# Designing an antibody against a translation elongation factor-like protein

The target was a translation elongation factor-like protein from the Parcubacteria group.

Target sequence: MAEKKEQKIADVTHIYGQIKVAILHILKPLGEGQTIHFKGHTTDFTQQVESMQIEHEQVQKVKKGDDIGLKVDKDVRVGDEVFLVEE

Starting antibody Fv, numbered sequentially along each chain: VH: EVQLVESGAEVKKPGSSVKVSCMASGGNFSRQISSWVRQAPGQGLEWMGGILVFLDEKNYAQKFQGRVTITADASTSTVYMELSSLRSEDTAVYYCARPSSGGDRPSNNDAFDVWGQGTTVTVSS VL: QSALTQPASLSGSPGQSITISCSGSSSNIGGYDSVSWYQQHPGKAPKLIIYDTSKRPSGVSDRLSGSKSGTTASLTISGLQAEDEADYYCSSEDSSDGYVFGGGTKLTVL

All structures and binding outcomes here were predicted by computation, not measured.

## Trial 1: heavy Asn108 to Glu

Heavy Asn108, in CDR-H3, rested against target Arg77 and Val78 and hydrogen-bonded to the latter's backbone. Versus the starting design, the Glu variant was probably an equally good binder, and it was not kept. Glu formed a salt bridge with Arg77 but gave up the hydrogen bond, perhaps an even trade.

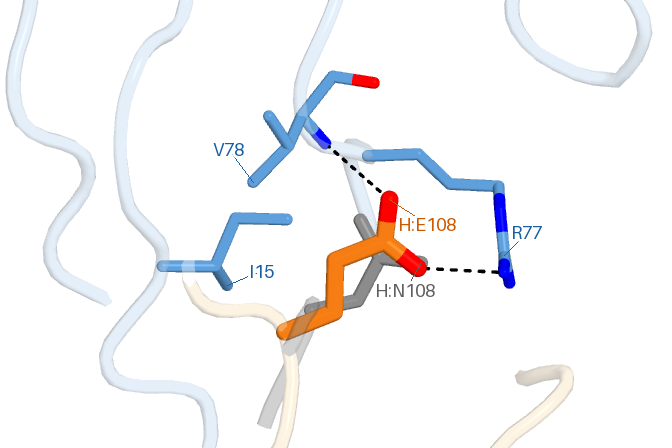
Heavy Asn108 to Glu beside target Ile15, Arg77 and Val78, with the old side chain gray, the new one orange and target residues blue. Each close-up shows one of several predicted models, with close polar atoms joined by dashes; the text counts only contacts that most of the models share.

## Trial 2: heavy Val53 to Thr

Heavy Val53, in CDR-H2, only grazed target His56. The change to Thr left the modelled complex about as stable and was set aside. Thr bonded to His56 through its backbone, so the new hydroxyl apparently added little.

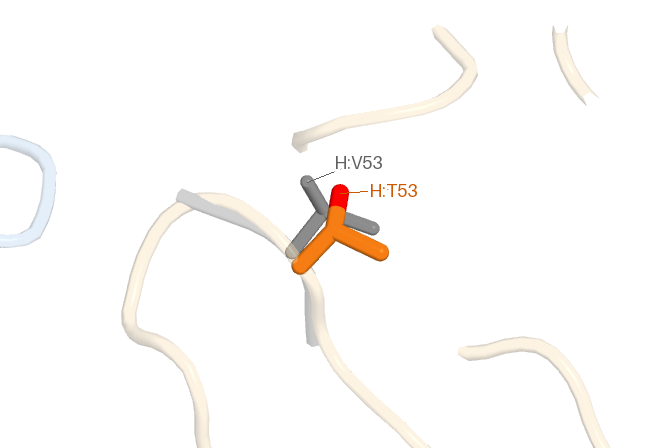
Heavy Val53 to Thr, with no target residue near enough to draw.

## Trial 3: light Gly98 to Tyr

Light Gly98, in CDR-L3, lay at the fringe of target Gly17, Gln18 and Lys20. Tyr rendered the antibody less potent in prediction and was dropped. No reliable bound arrangement emerged; the ring may have lacked room, or the loop may have needed glycine's flexibility.

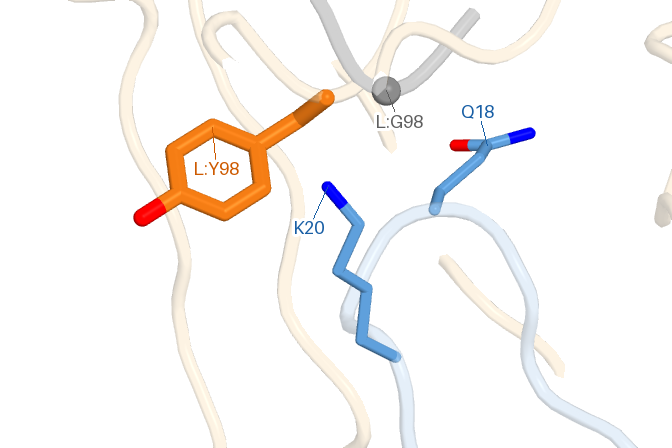
Light Gly98 to Tyr beside target Gln18 and Lys20.

## Trial 4: heavy Ile33 to Val

Heavy Ile33, in CDR-H1, packed against target Gln18 and Ile19. The interface with Val was likely better, and this became the best design so far. Val kept both contacts and added target Tyr16, while heavy Asp110 exchanged a hydrogen bond to target His14 for one to the backbone of target Gly17. Removing one carbon probably let this target loop settle closer while preserving a nonpolar surface.

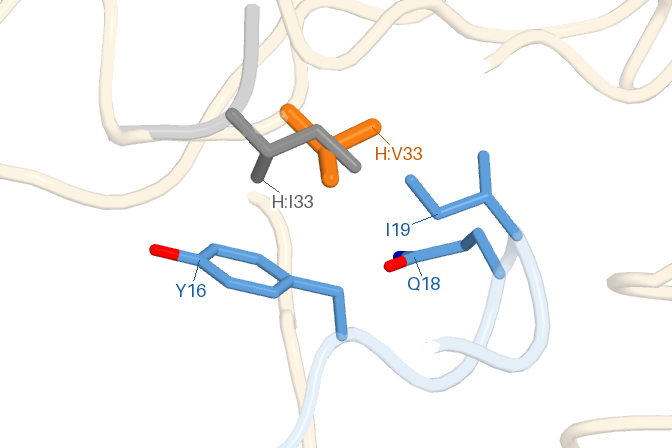
Heavy Ile33 to Val beside target Tyr16, Gln18 and Ile19.

## Trial 5: heavy Phe54 to Ile, light Tyr99 to Leu

Heavy Phe54, in CDR-H2, lay against target Tyr16 and Glu55 and shared a backbone hydrogen bond with target His56. Light Tyr99, in CDR-L3, contacted target Gln18. Together, the changes tended to leave predicted binding alone, and neither was adopted. Ile retained only a backbone bond to His56, and Leu hardly reached Gln18, suggesting that neither ring was essential.

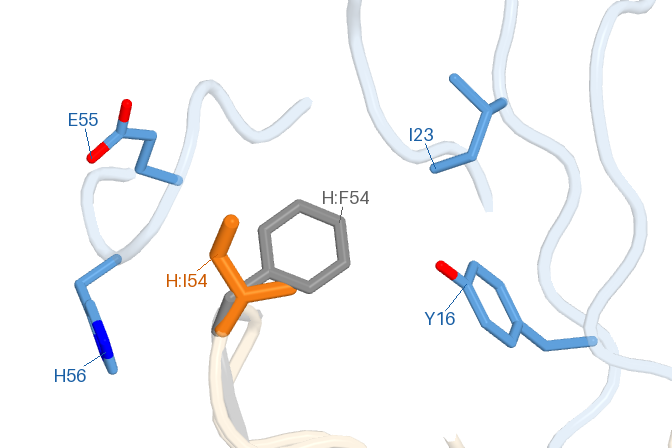
Heavy Phe54 to Ile beside target Tyr16, Ile23, Glu55 and His56.

## Trial 6: heavy Asn59 to Lys, light Gly98 to Lys

Heavy Asn59, in CDR-H2, hydrogen-bonded to the backbone of target Gln18 and touched target Ile19; light Gly98 skirted the same loop. Versus the best design so far, the double variant was probably a far weaker binder and was discarded. It could not be placed confidently on the target. Either lysine might have crowded the loop or been repelled by target Lys20.

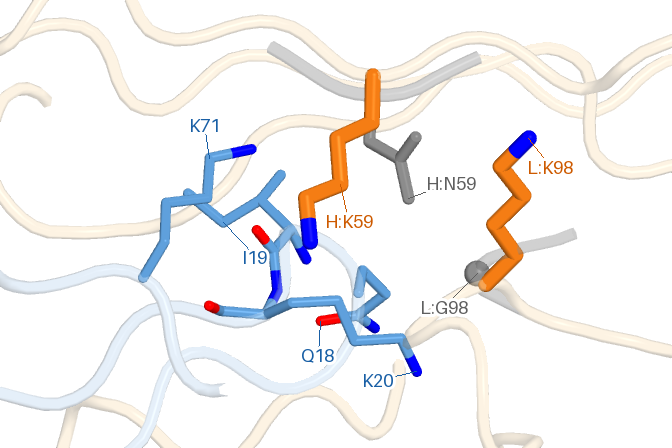
Heavy Asn59 to Lys and light Gly98 to Lys, laid onto the earlier design's pose, near target Gln18, Ile19, Lys20 and Lys71.

## Trial 7: heavy Phe54 to Lys, light Glu93 to Leu

Heavy Phe54 contacted target Tyr16, Glu55 and His56. Light Glu93, in CDR-L3, touched target Gly17 and sat near the like charge of target Asp75. The pair left the complex's predicted stability about unchanged and was not kept. Leu removed that charge and reached target Gln18, but Lys held only a backbone bond to His56, and heavy Arg31 lost its salt bridge with Glu55. Gains and losses may have cancelled.

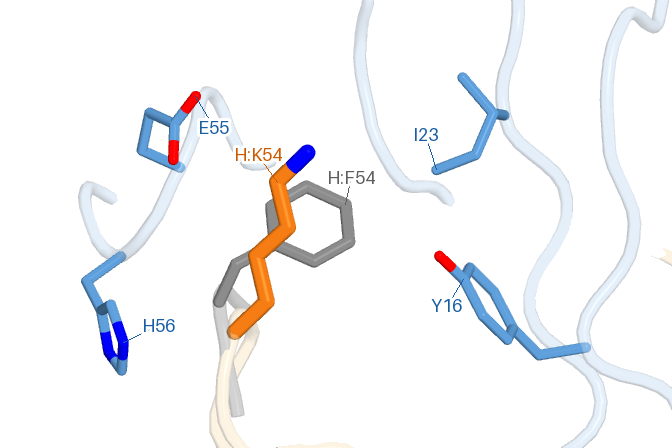
Heavy Phe54 to Lys beside target Tyr16, Ile23, Glu55 and His56.

## Trial 8: heavy Phe54 to Ser, light Tyr99 to Asp

Here the rings against target Tyr16 and Gln18, respectively, gave way to small polar groups. This made the modelled antibody neither more nor less potent, so both rings stayed. Ser made little contact, whereas Asp hydrogen-bonded to Gln18 and light Glu93 gained a salt bridge with target Lys20. The new polar contacts may have offset the lost packing.

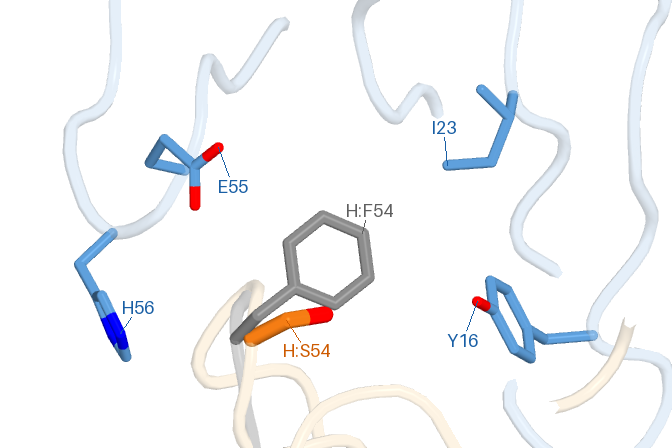
Heavy Phe54 to Ser beside target Tyr16, Ile23, Glu55 and His56.

## Trial 9: light Asp94 to His

Light Asp94, in CDR-L3, bonded through its backbone to target Lys20. The interface with His was likely about equal to that of the best design so far, and Asp remained. The bond survived, as expected for a contact that needs no particular side chain.

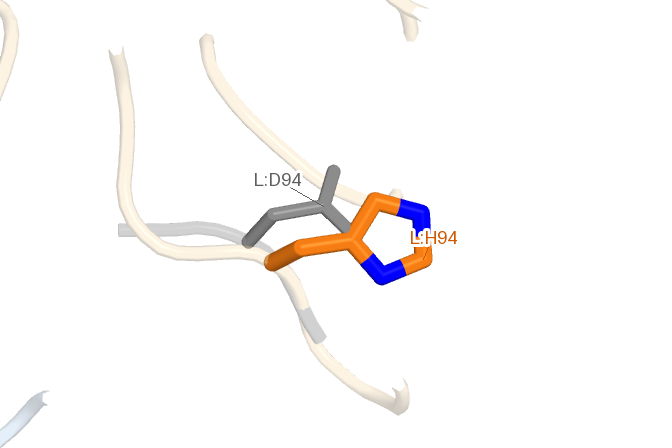
Light Asp94 to His, with no target residue near enough to draw.

## Trial 10: heavy Val33 to Ser, light Ser95 to Gln

Heavy Val33 nestled against target Tyr16, Gln18 and Ile19, while light Ser95, in CDR-L3, brushed target Lys20. These changes greatly worsened predicted binding and were rejected. Gln stayed peripheral, and the new Ser scarcely met Val's former partners. Lost nonpolar packing was the likelier cause, although neither change was tested alone.

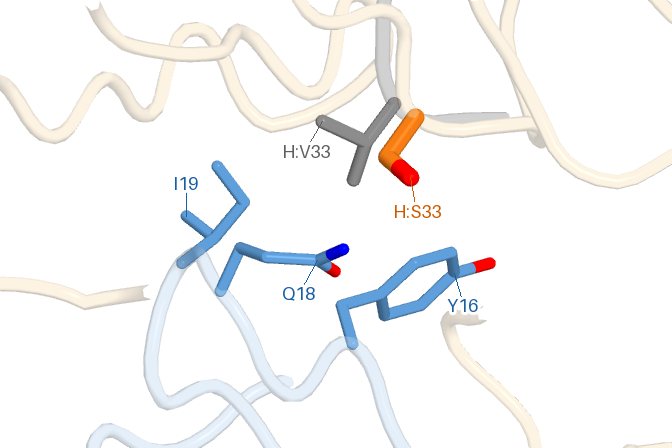
Heavy Val33 to Ser beside target Tyr16, Gln18 and Ile19.

## Trial 11: heavy Glu57 to Thr, light Glu93 to Leu

Heavy Glu57, in CDR-H2, touched target Val21 and formed a salt bridge with target Lys71. Light Glu93 lay on target Gly17, near target Asp75. Versus the best design so far, this variant was probably the stronger binder, and both changes were carried forward. Thr met target Ile19 and hydrogen-bonded to target Gln53, while Leu added target Gln18. Better packing and relief of charge repulsion may have outweighed the lost salt bridge, though the same Leu had brought no net gain with a different partner in trial 7.

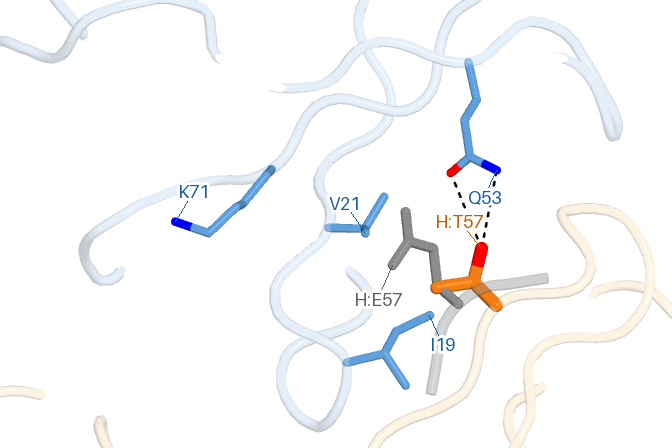
Heavy Glu57 to Thr beside target Ile19, Val21, Gln53 and Lys71.

## Trial 12: heavy Thr57 to Leu, light Tyr99 to Leu

Heavy Thr57 contacted target Ile19 and hydrogen-bonded to target Gln53; light Tyr99 leaned on target Gln18. The two changes stabilized the predicted complex, giving a new best design so far. Heavy Leu57 packed against both Ile19 and Gln53, and light Leu99 maintained contact with Gln18. A nonpolar neighbor plausibly suited Ile19, but the credit belonged to the pair.

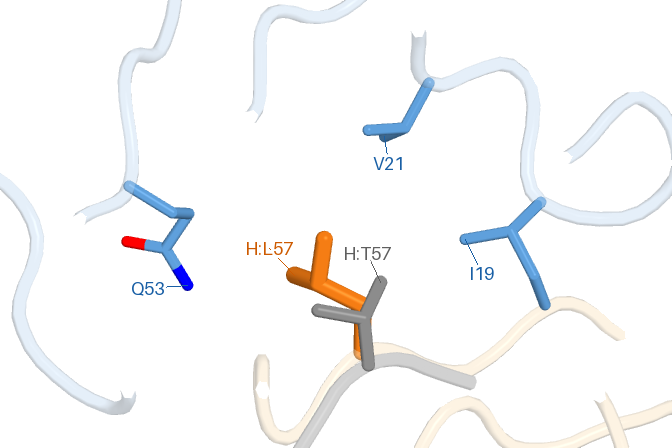
Heavy Thr57 to Leu beside target Ile19, Val21 and Gln53.

## Trial 13: heavy Leu57 to Tyr, light Gly98 to Asn

Heavy Leu57 spanned target Ile19 and Gln53, and light Gly98 bordered target Gln18. The changes rendered the antibody much less potent in prediction and were dropped. Tyr traded Gln53 for target Val21, Asn bonded to the Gln18 backbone, and light Leu93 lost contact with Gln18. Added bulk at either site may have disturbed the fit; every variant lacking this glycine had fared worse.

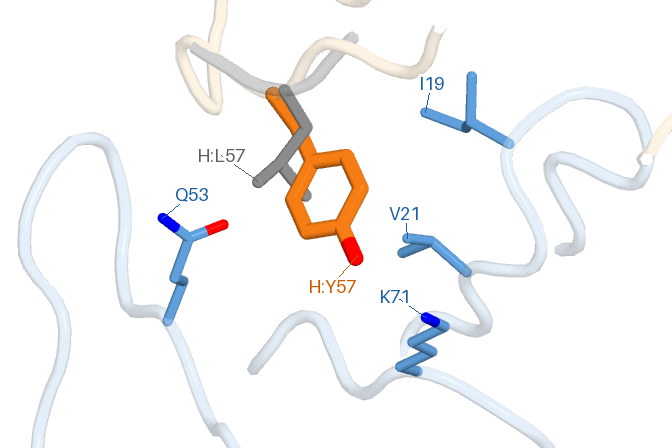
Heavy Leu57 to Tyr beside target Ile19, Val21, Gln53 and Lys71.

## Trial 14: heavy Gly50 to Glu

Heavy Gly50, in CDR-H2, lay just within reach of target Ile19. The interface with Glu was likely far worse, so Gly stayed. Modelling gave no dependable complex, possibly because a charged side chain was forced into a tight, nonpolar space.

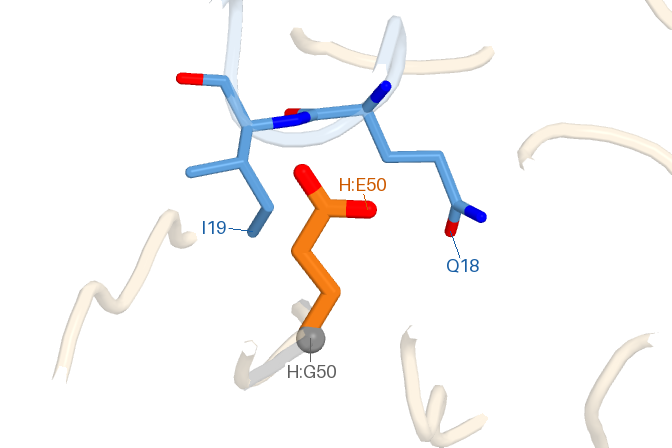
Heavy Gly50 to Glu, laid onto the earlier design's pose, near target Gln18 and Ile19.

## Trial 15: heavy Leu52 to Met, heavy Asp56 to Ser

In CDR-H2, heavy Leu52 contacted target Tyr16 and heavy Asp56 contacted target His56. This combination sharply worsened predicted binding and was not retained. Met still reached Tyr16, but Ser had no stable partner. Heavy Phe54, Leu55 and Leu57 also lost contacts with target Tyr16, Gln53 and Ile19, respectively, suggesting that the whole loop had shifted.

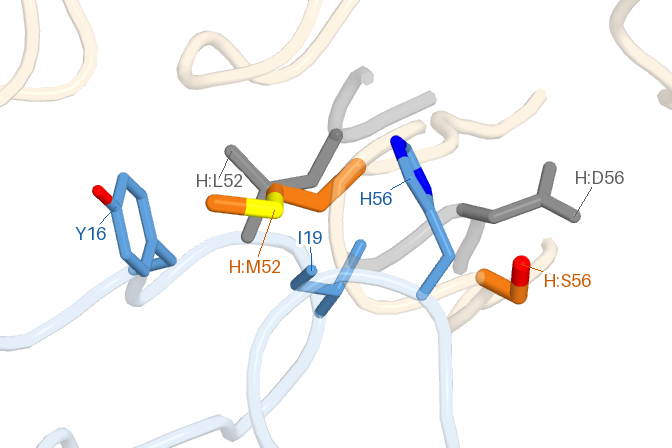
Heavy Leu52 to Met and heavy Asp56 to Ser near target Tyr16, Ile19 and His56.

## Trial 16: heavy Leu55 to Phe, heavy Asn109 to Asp

Heavy Leu55, in CDR-H2, touched target Glu55 and bonded through its backbone to target Gln53. Heavy Asn109, in CDR-H3, hydrogen-bonded to target His14. Versus the best design so far, the variant was probably the weaker binder and was set aside. Phe spread onto target Ile23, Ile54 and Gly69, and Asp moved to target Tyr16 and Gln18. Both original hydrogen bonds vanished, as did one from heavy Val53 to target His56, perhaps costing more than the broader packing returned.

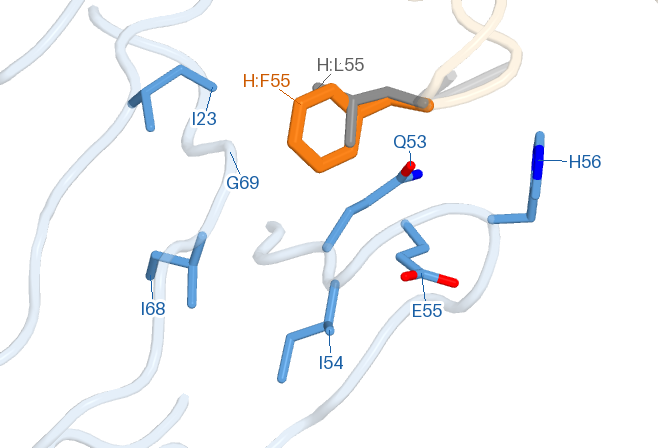
Heavy Leu55 to Phe beside target Ile23, Gln53, Ile54, Glu55 and Gly69.

## Trial 17: heavy Arg31 to Tyr, heavy Ser35 to Trp

In CDR-H1, heavy Arg31 bonded through its backbone to target Tyr16, and heavy Ser35 hydrogen-bonded to target Gln18. The pair strongly destabilized the modelled complex and was rejected. Tyr preserved the backbone bond and added a hydrogen bond to target Glu55. Trp merely packed against Gln18, which lost its bonds to both heavy position 35 and framework heavy Trp47. Disruption of this polar pocket seemed the likelier cause, though it was not isolated.

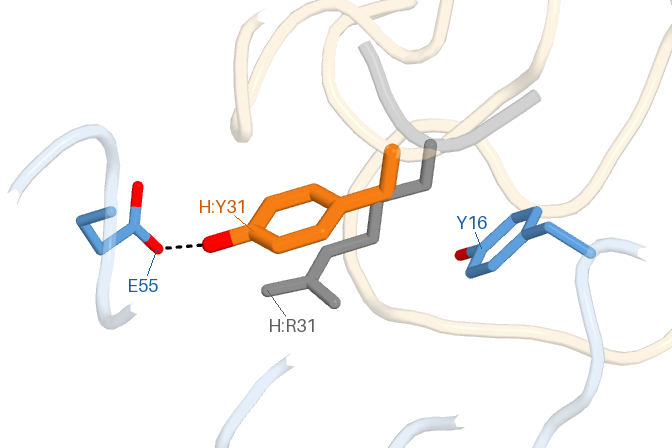
Heavy Arg31 to Tyr beside target Tyr16 and Glu55.

## The final design

The overall best came from trial 12 and carried heavy Ile33 to Val, heavy Glu57 to Leu, light Glu93 to Leu and light Tyr99 to Leu. Its interface was confidently modelled, and it was predicted to bind far better than the start.

Final sequence: VH: EVQLVESGAEVKKPGSSVKVSCMASGGNFSRQVSSWVRQAPGQGLEWMGGILVFLDLKNYAQKFQGRVTITADASTSTVYMELSSLRSEDTAVYYCARPSSGGDRPSNNDAFDVWGQGTTVTVSS VL: QSALTQPASLSGSPGQSITISCSGSSSNIGGYDSVSWYQQHPGKAPKLIIYDTSKRPSGVSDRLSGSKSGTTASLTISGLQAEDEADYYCSSLDSSDGLVFGGGTKLTVL

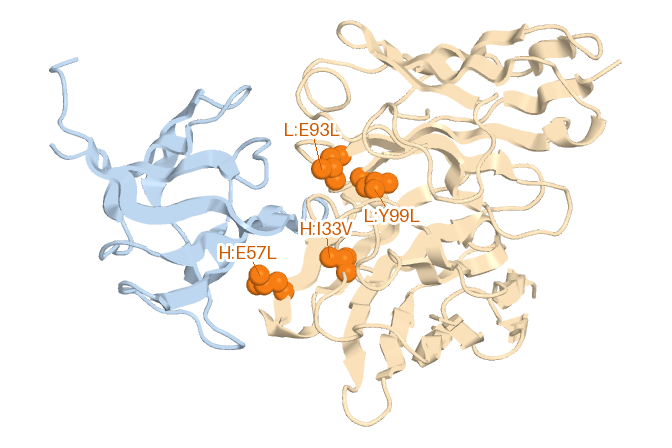
The whole final complex, with the target pale blue, the binder pale orange and side chains differing from the start as orange spheres.

## What this target wants

The predictions favored enclosing the target loop from Tyr16 to Lys20, especially Gln18. That residue took hydrogen bonds from heavy Ser35, Trp47, Asn59 and Asp110, and packing from heavy Phe112 and light Leu93 and Leu99. Around target Tyr16 and Ile19, the favored side chains were modest and nonpolar: Val at heavy 33 and Leu at heavy 52 and 57. CDR-H2 also held target Gln53 and His56 through backbone bonds, while heavy 54 and light 94 tolerated varied side chains.

The predictions argued against replacing heavy Gly50 or light Gly98, although both made little contact. Less certainly, because these changes came in pairs, they disfavored Ser at heavy 33, Trp at heavy 35, Lys at heavy 59, and reshaping CDR-H2 at heavy 52 and 55 to 57 once Leu57 was in place. A close fit around the target loop appeared to matter more than extra contacts or salt bridges.